Mutational analysis of a minibinder against a bacterial Mut7-C RNAse domain-containing protein

Target, a bacterial Mut7-C RNAse domain-containing protein (possibly a single domain of it): MSEGGKKFIADVMLGRLARWLRLFGYDTVYSSAAQDNEILVEALISRRVLLTRDVELAKTAGAVAYLVRANDLWGQLREVVAHFGLETRVKLAICPVCNGKIVPVRKQEIEGKVPRYTYLTHERFWRCENCGKIYWRGSHISLAEKDIKKFLGGADENFSDSSLGQSDN

Starting binder: NILEELYEEALEFAREVIKMIKEAGIKPTDKTFYNVAHTTVKITVKKYGAVLSDEEIQNLIKRVAARIKEENQ

In silico complex, binder last:
Amino acid sequence: MSEGGKKFIADVMLGRLARWLRLFGYDTVYSSAAQDNEILVEALISRRVLLTRDVELAKTAGAVAYLVRANDLWGQLREVVAHFGLETRVKLAICPVCNGKIVPVRKQEIEGKVPRYTYLTHERFWRCENCGKIYWRGSHISLAEKDIKKFLGGADENFSDSSLGQSDN
Amino acid sequence: NILEELYEEALEFAREVIKMIKEAGIKPTDKTFYNVAHTTVKITVKKYGAVLSDEEIQNLIKRVAARIKEENQ
Repeated sequence: MSEGGKKFIADVMLGRLARWLRLFGYDTVYSSAAQDNEILVEALISRRVLLTRDVELAKTAGAVAYLVRANDLWGQLREVVAHFGLETRVKLAICPVCNGKIVPVRKQEIEGKVPRYTYLTHERFWRCENCGKIYWRGSHISLAEKDIKKFLGGADENFSDSSLGQSDN
Repeated sequence: NILEELYEEALEFAREVIKMIKEAGIKPTDKTFYNVAHTTVKITVKKYGAVLSDEEIQNLIKRVAARIKEENQ
């Protein structure tokens, strides 16, 4: 299995960062209920890099953790992307909501499960195997790609003519 | 008895985690032993579907933490 991607677990303060890392296709565990006394052990058990803003936790965890220093989302993304050498292309592989696997689905299977206009104007759909959320290339991804270009400086330029959306499933 | 079975399972799990921590180059502290015990007891209790009071859970955590601390002096 040729796995080039890093796997992460993010502490409670890094939920937005985790969501974006998932969007880039990186398996990133996050729980808003996670406690410091659990998260290091979970990182070790699952062989994940612990992303944290907690200085004391990072000191305790040593090489298992990466201390995220930036205060804002885009600074945090820039920092983590640079440090780990991550690709910043929006991928439909990992669910940004639940970290589940996203797979292509036949359009017929999702009829009635997305807005009618979306169904009539799009041919390609994806679904999360864990939470069932449906995705398509709509305005949300177009906005995401614009933000990537603006704030991360090197976003995929061939995205400029496409859009990606998601269902409220 | 169920409490002793849960203790032995959680302790075995905690020993494995302490080994992982040492292999990662982390020197365990008192907080480390408590955090490992807390996590491993909670996982073990949930795995077995056991219904325990908060006091029973805390006692298991304290027992596991004390034992792994003693073993890793």

All structures and effects described here are predicted, and none is measured.

Mutant 1. As a result of N35E, predicted affinity decreases. In the starting design, N35 on binder helix 2 rests against target N37. With glutamate there, the binder cannot be placed reliably on the target, so no new contacts can be assigned. The longer, charged side chain may be harder to accommodate at this spot. The starting design is retained.

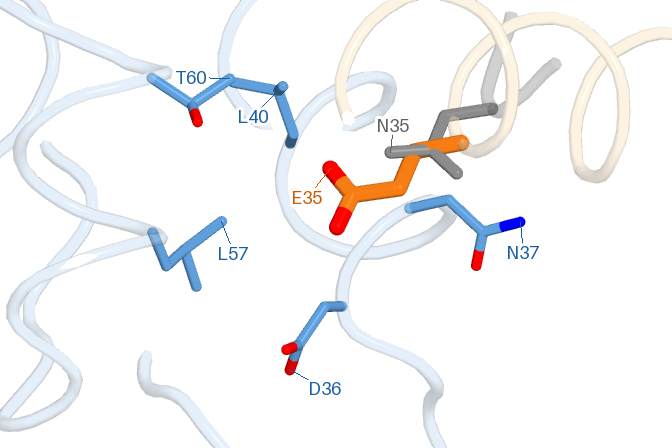
Binder mutation N35E, with the old side chain in gray, the new one in orange, and target residues D36, N37, L40, L57 and T60 in blue. Dashes in these pictures mark polar contacts in a single prediction; a bond that most other predictions lack is treated as absent in the text.

Mutant 2. Judged against the starting design, the V17L mutant has a looser predicted hold on the target. V17, on binder helix 1, makes a hydrophobic contact with target I45, whereas the mutant has no well-defined binding mode. Leucine is also nonpolar but reaches farther, which suggests a problem of fit. Valine is kept.

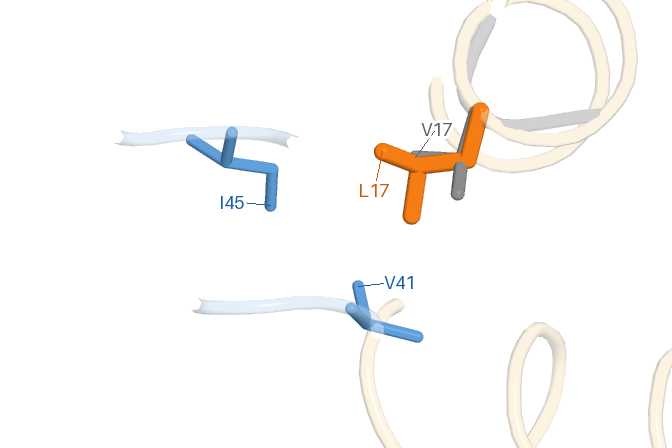
V17L superimposed on the earlier design's pose, with target V41 and I45.

Mutant 3. For T39V/V45I, the prediction is enhanced binding. On binder helix 2, T39 hydrogen-bonds to the backbone of target N37 and touches target V41. V39 gives up that bond and lies against target E38 and V41, while binder N35 gains a hydrogen bond to the target N37 backbone. Binder position 45, on the same helix, has no persistent target contact before or after. Replacing a hydroxyl with a methyl beside target V41 plausibly helps, although the two mutations are not tested separately. Both are carried forward.

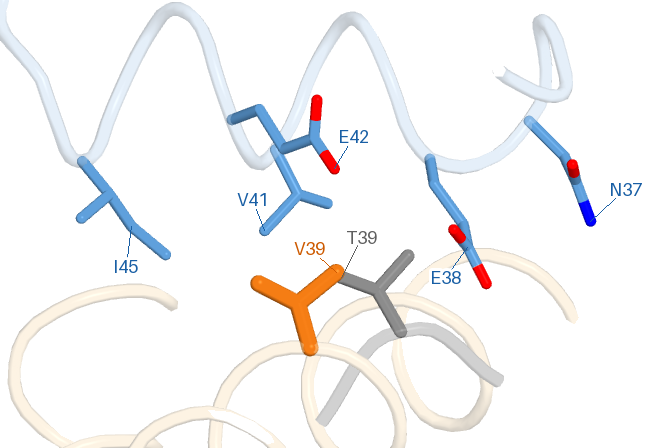
T39V with target N37, E38, V41, E42 and I45.

Mutant 4. Under N35R/V36E, the computed affinity moves sharply downward. In the best design so far, binder N35 contacts target N37 and bonds to its backbone, and its helix 2 neighbor V36 meets target V41. The mutant yields no dependable complex. A bulky arginine at 35 and a charge beside the nonpolar target V41 are both possible causes, and neither mutation is kept.

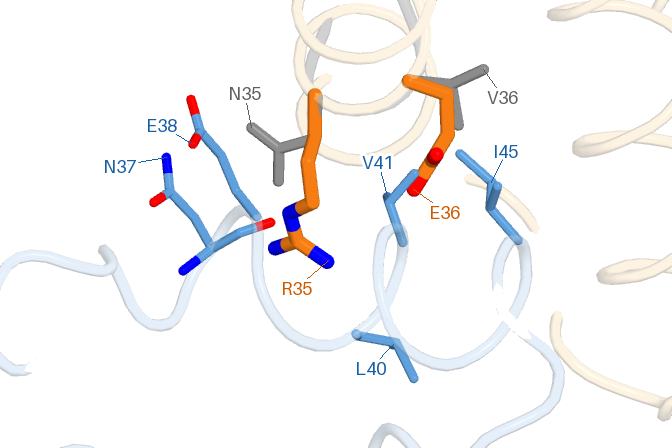
N35R/V36E overlaid on the earlier design's pose, with target N37, E38, L40, V41 and I45.

Mutant 5. N35A is expected to bring a large gain in affinity. Alanine loses the hydrogen bond that binder N35 makes to the target N37 backbone, but it sits against both N37 and E38 of the target. Its small methyl group may let the two helices settle closer together, and alanine also favors helical structure. The lost bond is evidently dispensable, and this mutant becomes the best design so far.

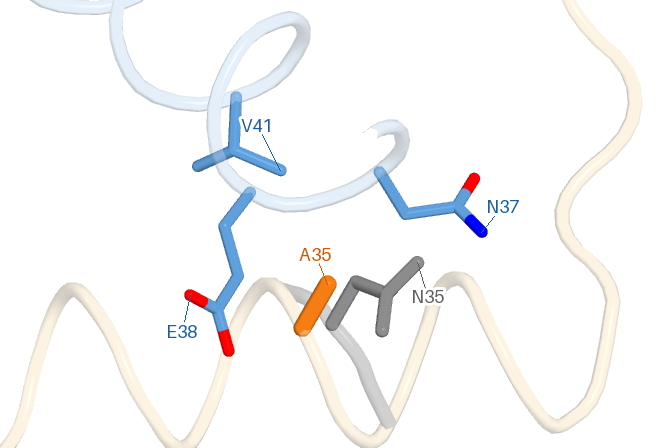
N35A with target N37, E38 and V41.

Mutant 6. F13L/V51T is predicted to weaken affinity for the target. F13, on binder helix 1, reaches target I45, but the smaller leucine makes no lasting contact with the target. Binder position 51 lies in a loop and has no steady contact as either valine or threonine. Loss of the aromatic contact is a reasonable explanation, though an indirect effect of V51T cannot be excluded. The pair is discarded.

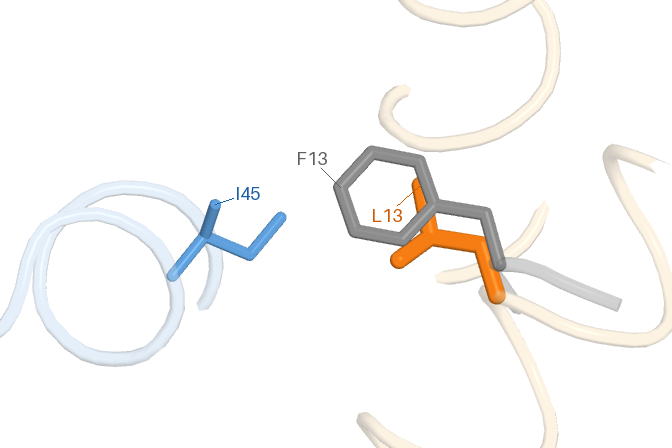
F13L with target I45.

Mutant 7. As a result of T32N/A35K, modelled affinity decreases greatly. Beforehand, T32 on binder helix 2 only grazes target N37, and A35 fits against target N37 and E38. Afterward, the binder's placement is uncertain. Lysine could in principle pair with target E38, but there may be too little room for it at position 35. The contribution of T32N is unresolved, and both mutations are dropped.

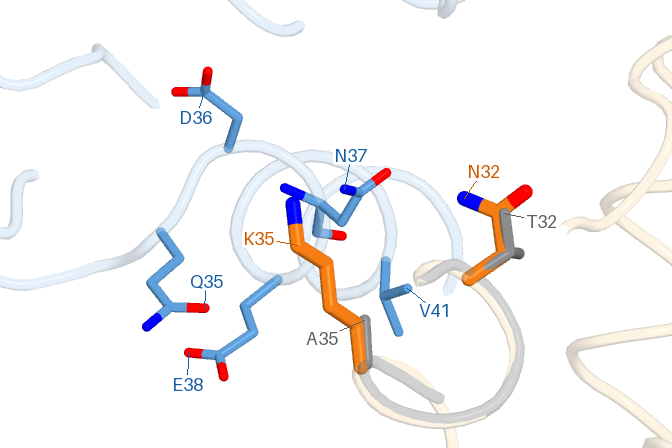
T32N/A35K superimposed on the earlier design's pose, with target Q35, D36, N37, E38 and V41.

Mutant 8. Judged against the best design so far, the predicted hold of the T40S mutant is neither firmer nor looser. Neither threonine nor serine at this position on binder helix 2 engages the target consistently, in keeping with a neutral result. Elsewhere, binder M20 picks up a contact with target I45, without evident benefit. T40 is retained.

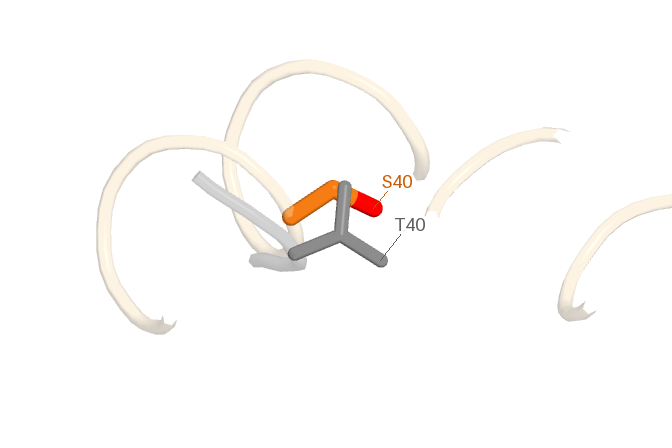
T40S, with no target residue near enough to be drawn.

Mutant 9. For A35T, the prediction is greatly reduced binding. Threonine touches target N37 and E38 just as alanine does. However, binder H38, about one turn along helix 2, loses both its hydrogen bond and its packing with target E38. The branched side chain may wedge the helices apart enough to disturb this neighbor, and it is also less favorable in a helix. A35 stays.

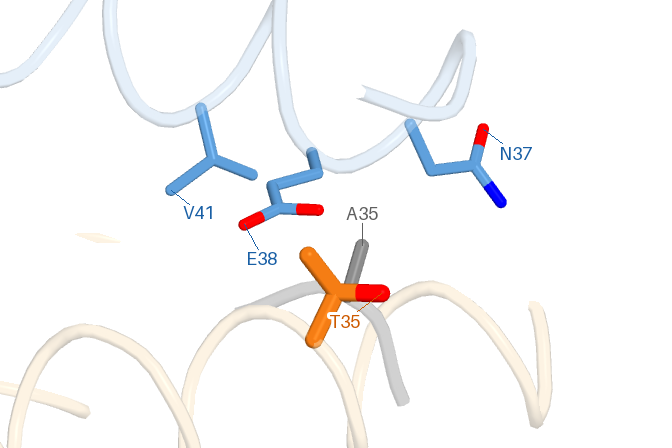
A35T with target N37, E38 and V41.

Mutant 10. Under I26T/H38N, predicted affinity falls steeply. I26, in a binder loop, nestles against target L40 and A61. T26 instead contacts target T60 and hydrogen-bonds to its backbone. On binder helix 2, N38 preserves the histidine's hydrogen bond to target E38 but not its packing. The polar contacts apparently fail to make up for the lost packing, although the cost cannot be divided between the two sites. Neither mutation is adopted.

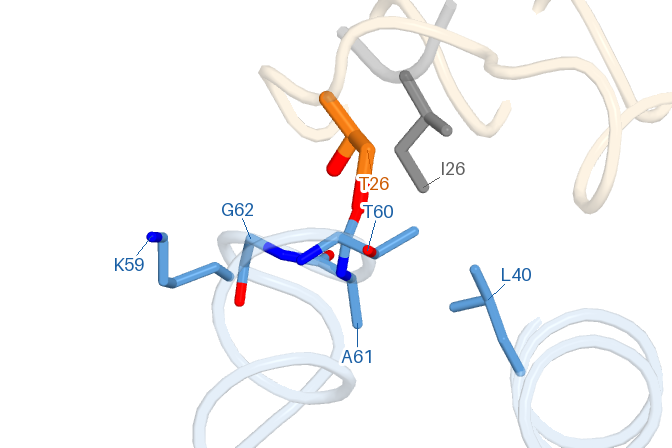
I26T with target L40, K59, T60, A61 and G62.

Mutant 11. V17F/I26L is expected to cause a large loss of affinity. In the best design so far, binder V17 meets target I45, and binder I26 meets target L40 and A61. No credible bound arrangement emerges for the mutant. Both substitutions remain hydrophobic, which points to shape as the problem. Crowding by phenylalanine would agree with the V17L result, but I26L may also contribute. Both are rejected.

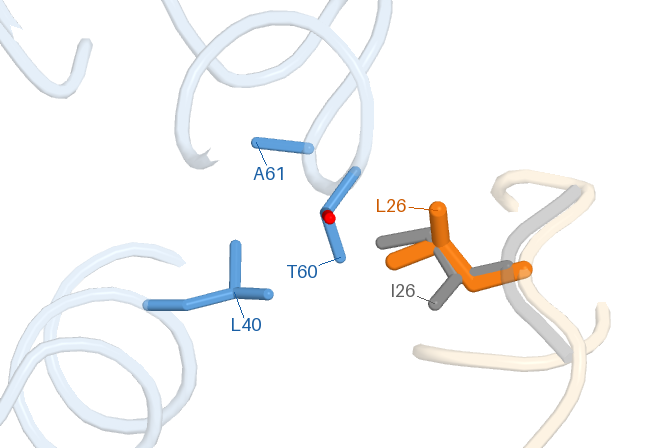
I26L overlaid on the earlier design's pose, with target L40, T60 and A61.

Mutant 12. I26M weakens the computed affinity for the target. The binder loop residue exchanges its contacts with target L40 and A61 for contacts with target L44 and T60. As a single mutation, it isolates the preference for isoleucine over methionine here. The compact, branched side chain probably suits the surface at target L40 and A61 better than a long, flexible one. I26 is kept.

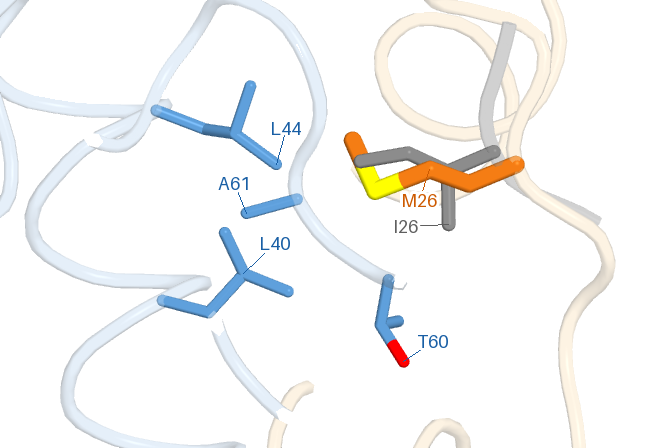
I26M with target L40, L44, T60 and A61.

Mutant 13. As a result of A35L, predicted affinity decreases sharply. Binder A35 lies against target N37 and E38, whereas the leucine mutant cannot be positioned with confidence. Leucine is nonpolar and forms helices readily, so those properties alone are unlikely to explain the advantage of alanine. Limited space is the simplest reading of all the substitutions at this position, and alanine remains.

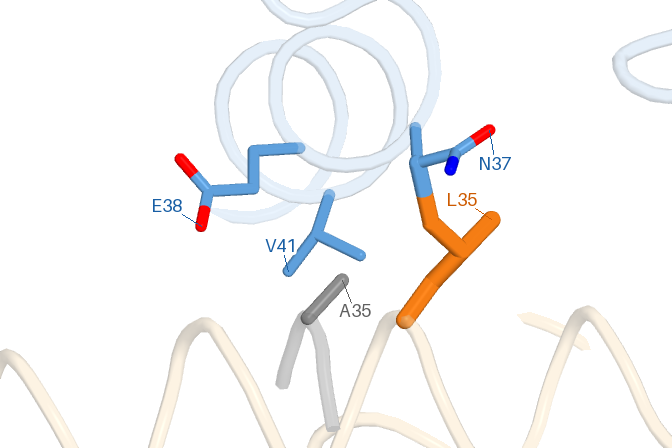
A35L with target N37, E38 and V41.

Mutant 14. Compared with the best design so far, the F13N/V17I mutant has a much looser modelled hold. On binder helix 1, N13 loses the contact that phenylalanine makes with target I45. I17 keeps the valine's contact with target I45 and adds one with target V41. That addition may be outweighed by the loss of the aromatic ring, or may itself reflect crowding at position 17. Neither mutation is carried forward.

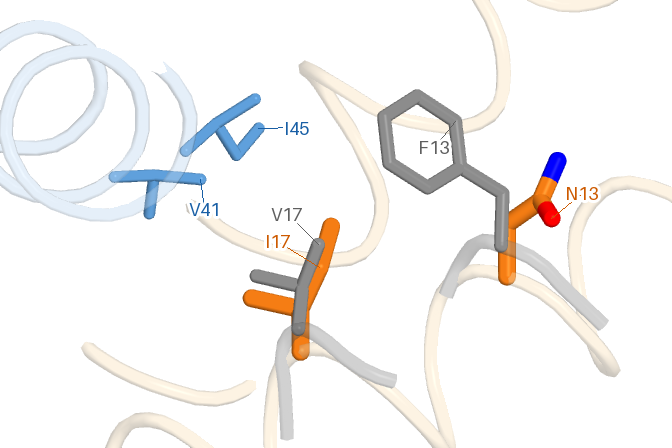
F13N/V17I with target V41 and I45.

Mutant 15. For H38G/I43A, the prediction is essentially unchanged binding. Binder H38 hydrogen-bonds to target E38 and lies against it, while glycine hardly reaches it. Farther along helix 2, I43 brushes target I45, and alanine has no consistent contact. The contacts do not explain why these losses cost so little, but the H38 interaction appears nonessential, at least alongside I43A. The best design so far is unchanged.

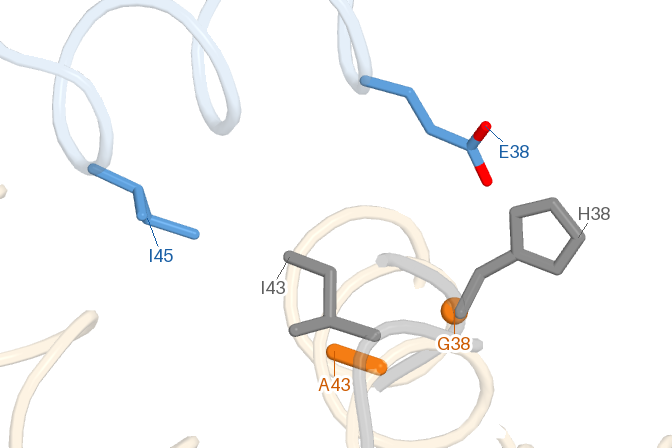
H38G/I43A with target E38 and I45.

Mutant 16. Under F13L/I21M, predicted affinity does not move appreciably. L13 again loses the contact with target I45. M21, also on binder helix 1, touches target L44 as isoleucine does, and binder V36 gains a contact with target V41. Given the decline in mutant 6, either I21M offsets a cost of F13L here or V51T contributes to the loss there. The pair is not adopted.

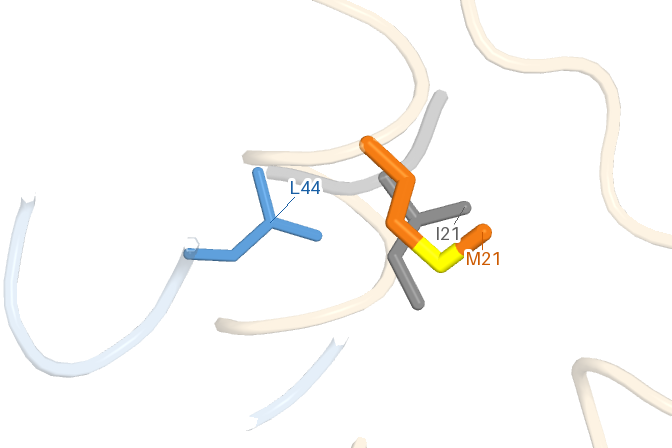
I21M with target L44.

Mutant 17. T32L is expected to give a gain in affinity. T32, on binder helix 2, makes only glancing contact with target N37, whereas leucine packs against it. The longer nonpolar side chain probably fills space that threonine leaves open, and may also stabilize the helix. The mutation is kept.

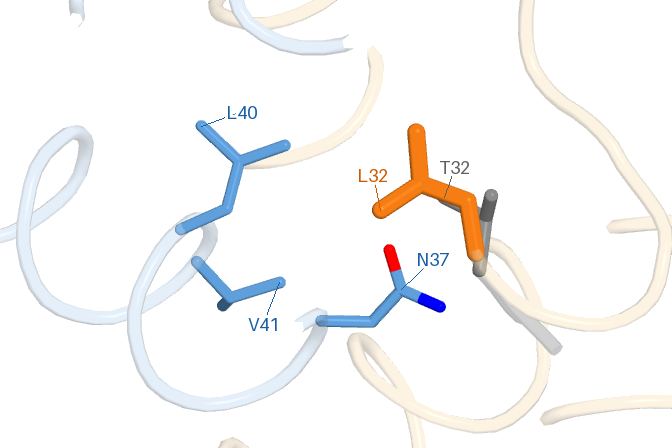
T32L with target N37, L40 and V41.

The best design overall carries T32L/N35A/T39V/V45I. It has a confidently modelled interface and is predicted to bind far better than the starting design.

Final binder: NILEELYEEALEFAREVIKMIKEAGIKPTDKLFYAVAHVTVKITIKKYGAVLSDEEIQNLIKRVAARIKEENQ

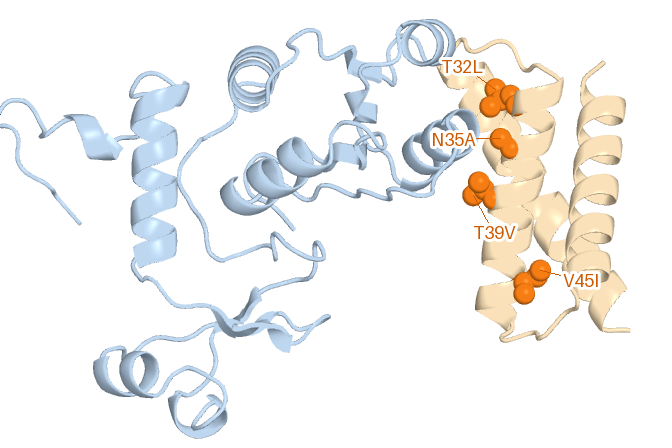
The whole final complex, with the target in pale blue, the binder in pale orange, and the side chains that differ from the start as orange spheres.

The predictions favor a closely fitted, mostly nonpolar binder face along the target helix that bears N37, E38, L40, V41, L44 and I45. On binder helix 2, the clearest preference is for a very small side chain, alanine, at position 35, opposite target N37 and E38. Position 32 benefits from the greater reach of leucine toward target N37. Valine at 39 covers target E38 and V41, although its benefit is seen only together with V45I. Binder H38 hydrogen-bonds to target E38 but appears replaceable in at least one context.

On binder helix 1 and the following loop, the predictions favor keeping the original hydrophobic residues: F13 and V17 against target I45, and I26 against target L40 and A61. The evidence for F13 comes only from double mutants and is less certain. Binder position 21 contacts target L44 as either isoleucine or methionine.

The changes that the predictions disfavor are anything larger than alanine at binder position 35, enlargement of V17, and replacement of I26. Double mutants also argue against a polar residue at 13 or a charge at 36. On this surface, side-chain size and shape appear to matter more than individual hydrogen bonds.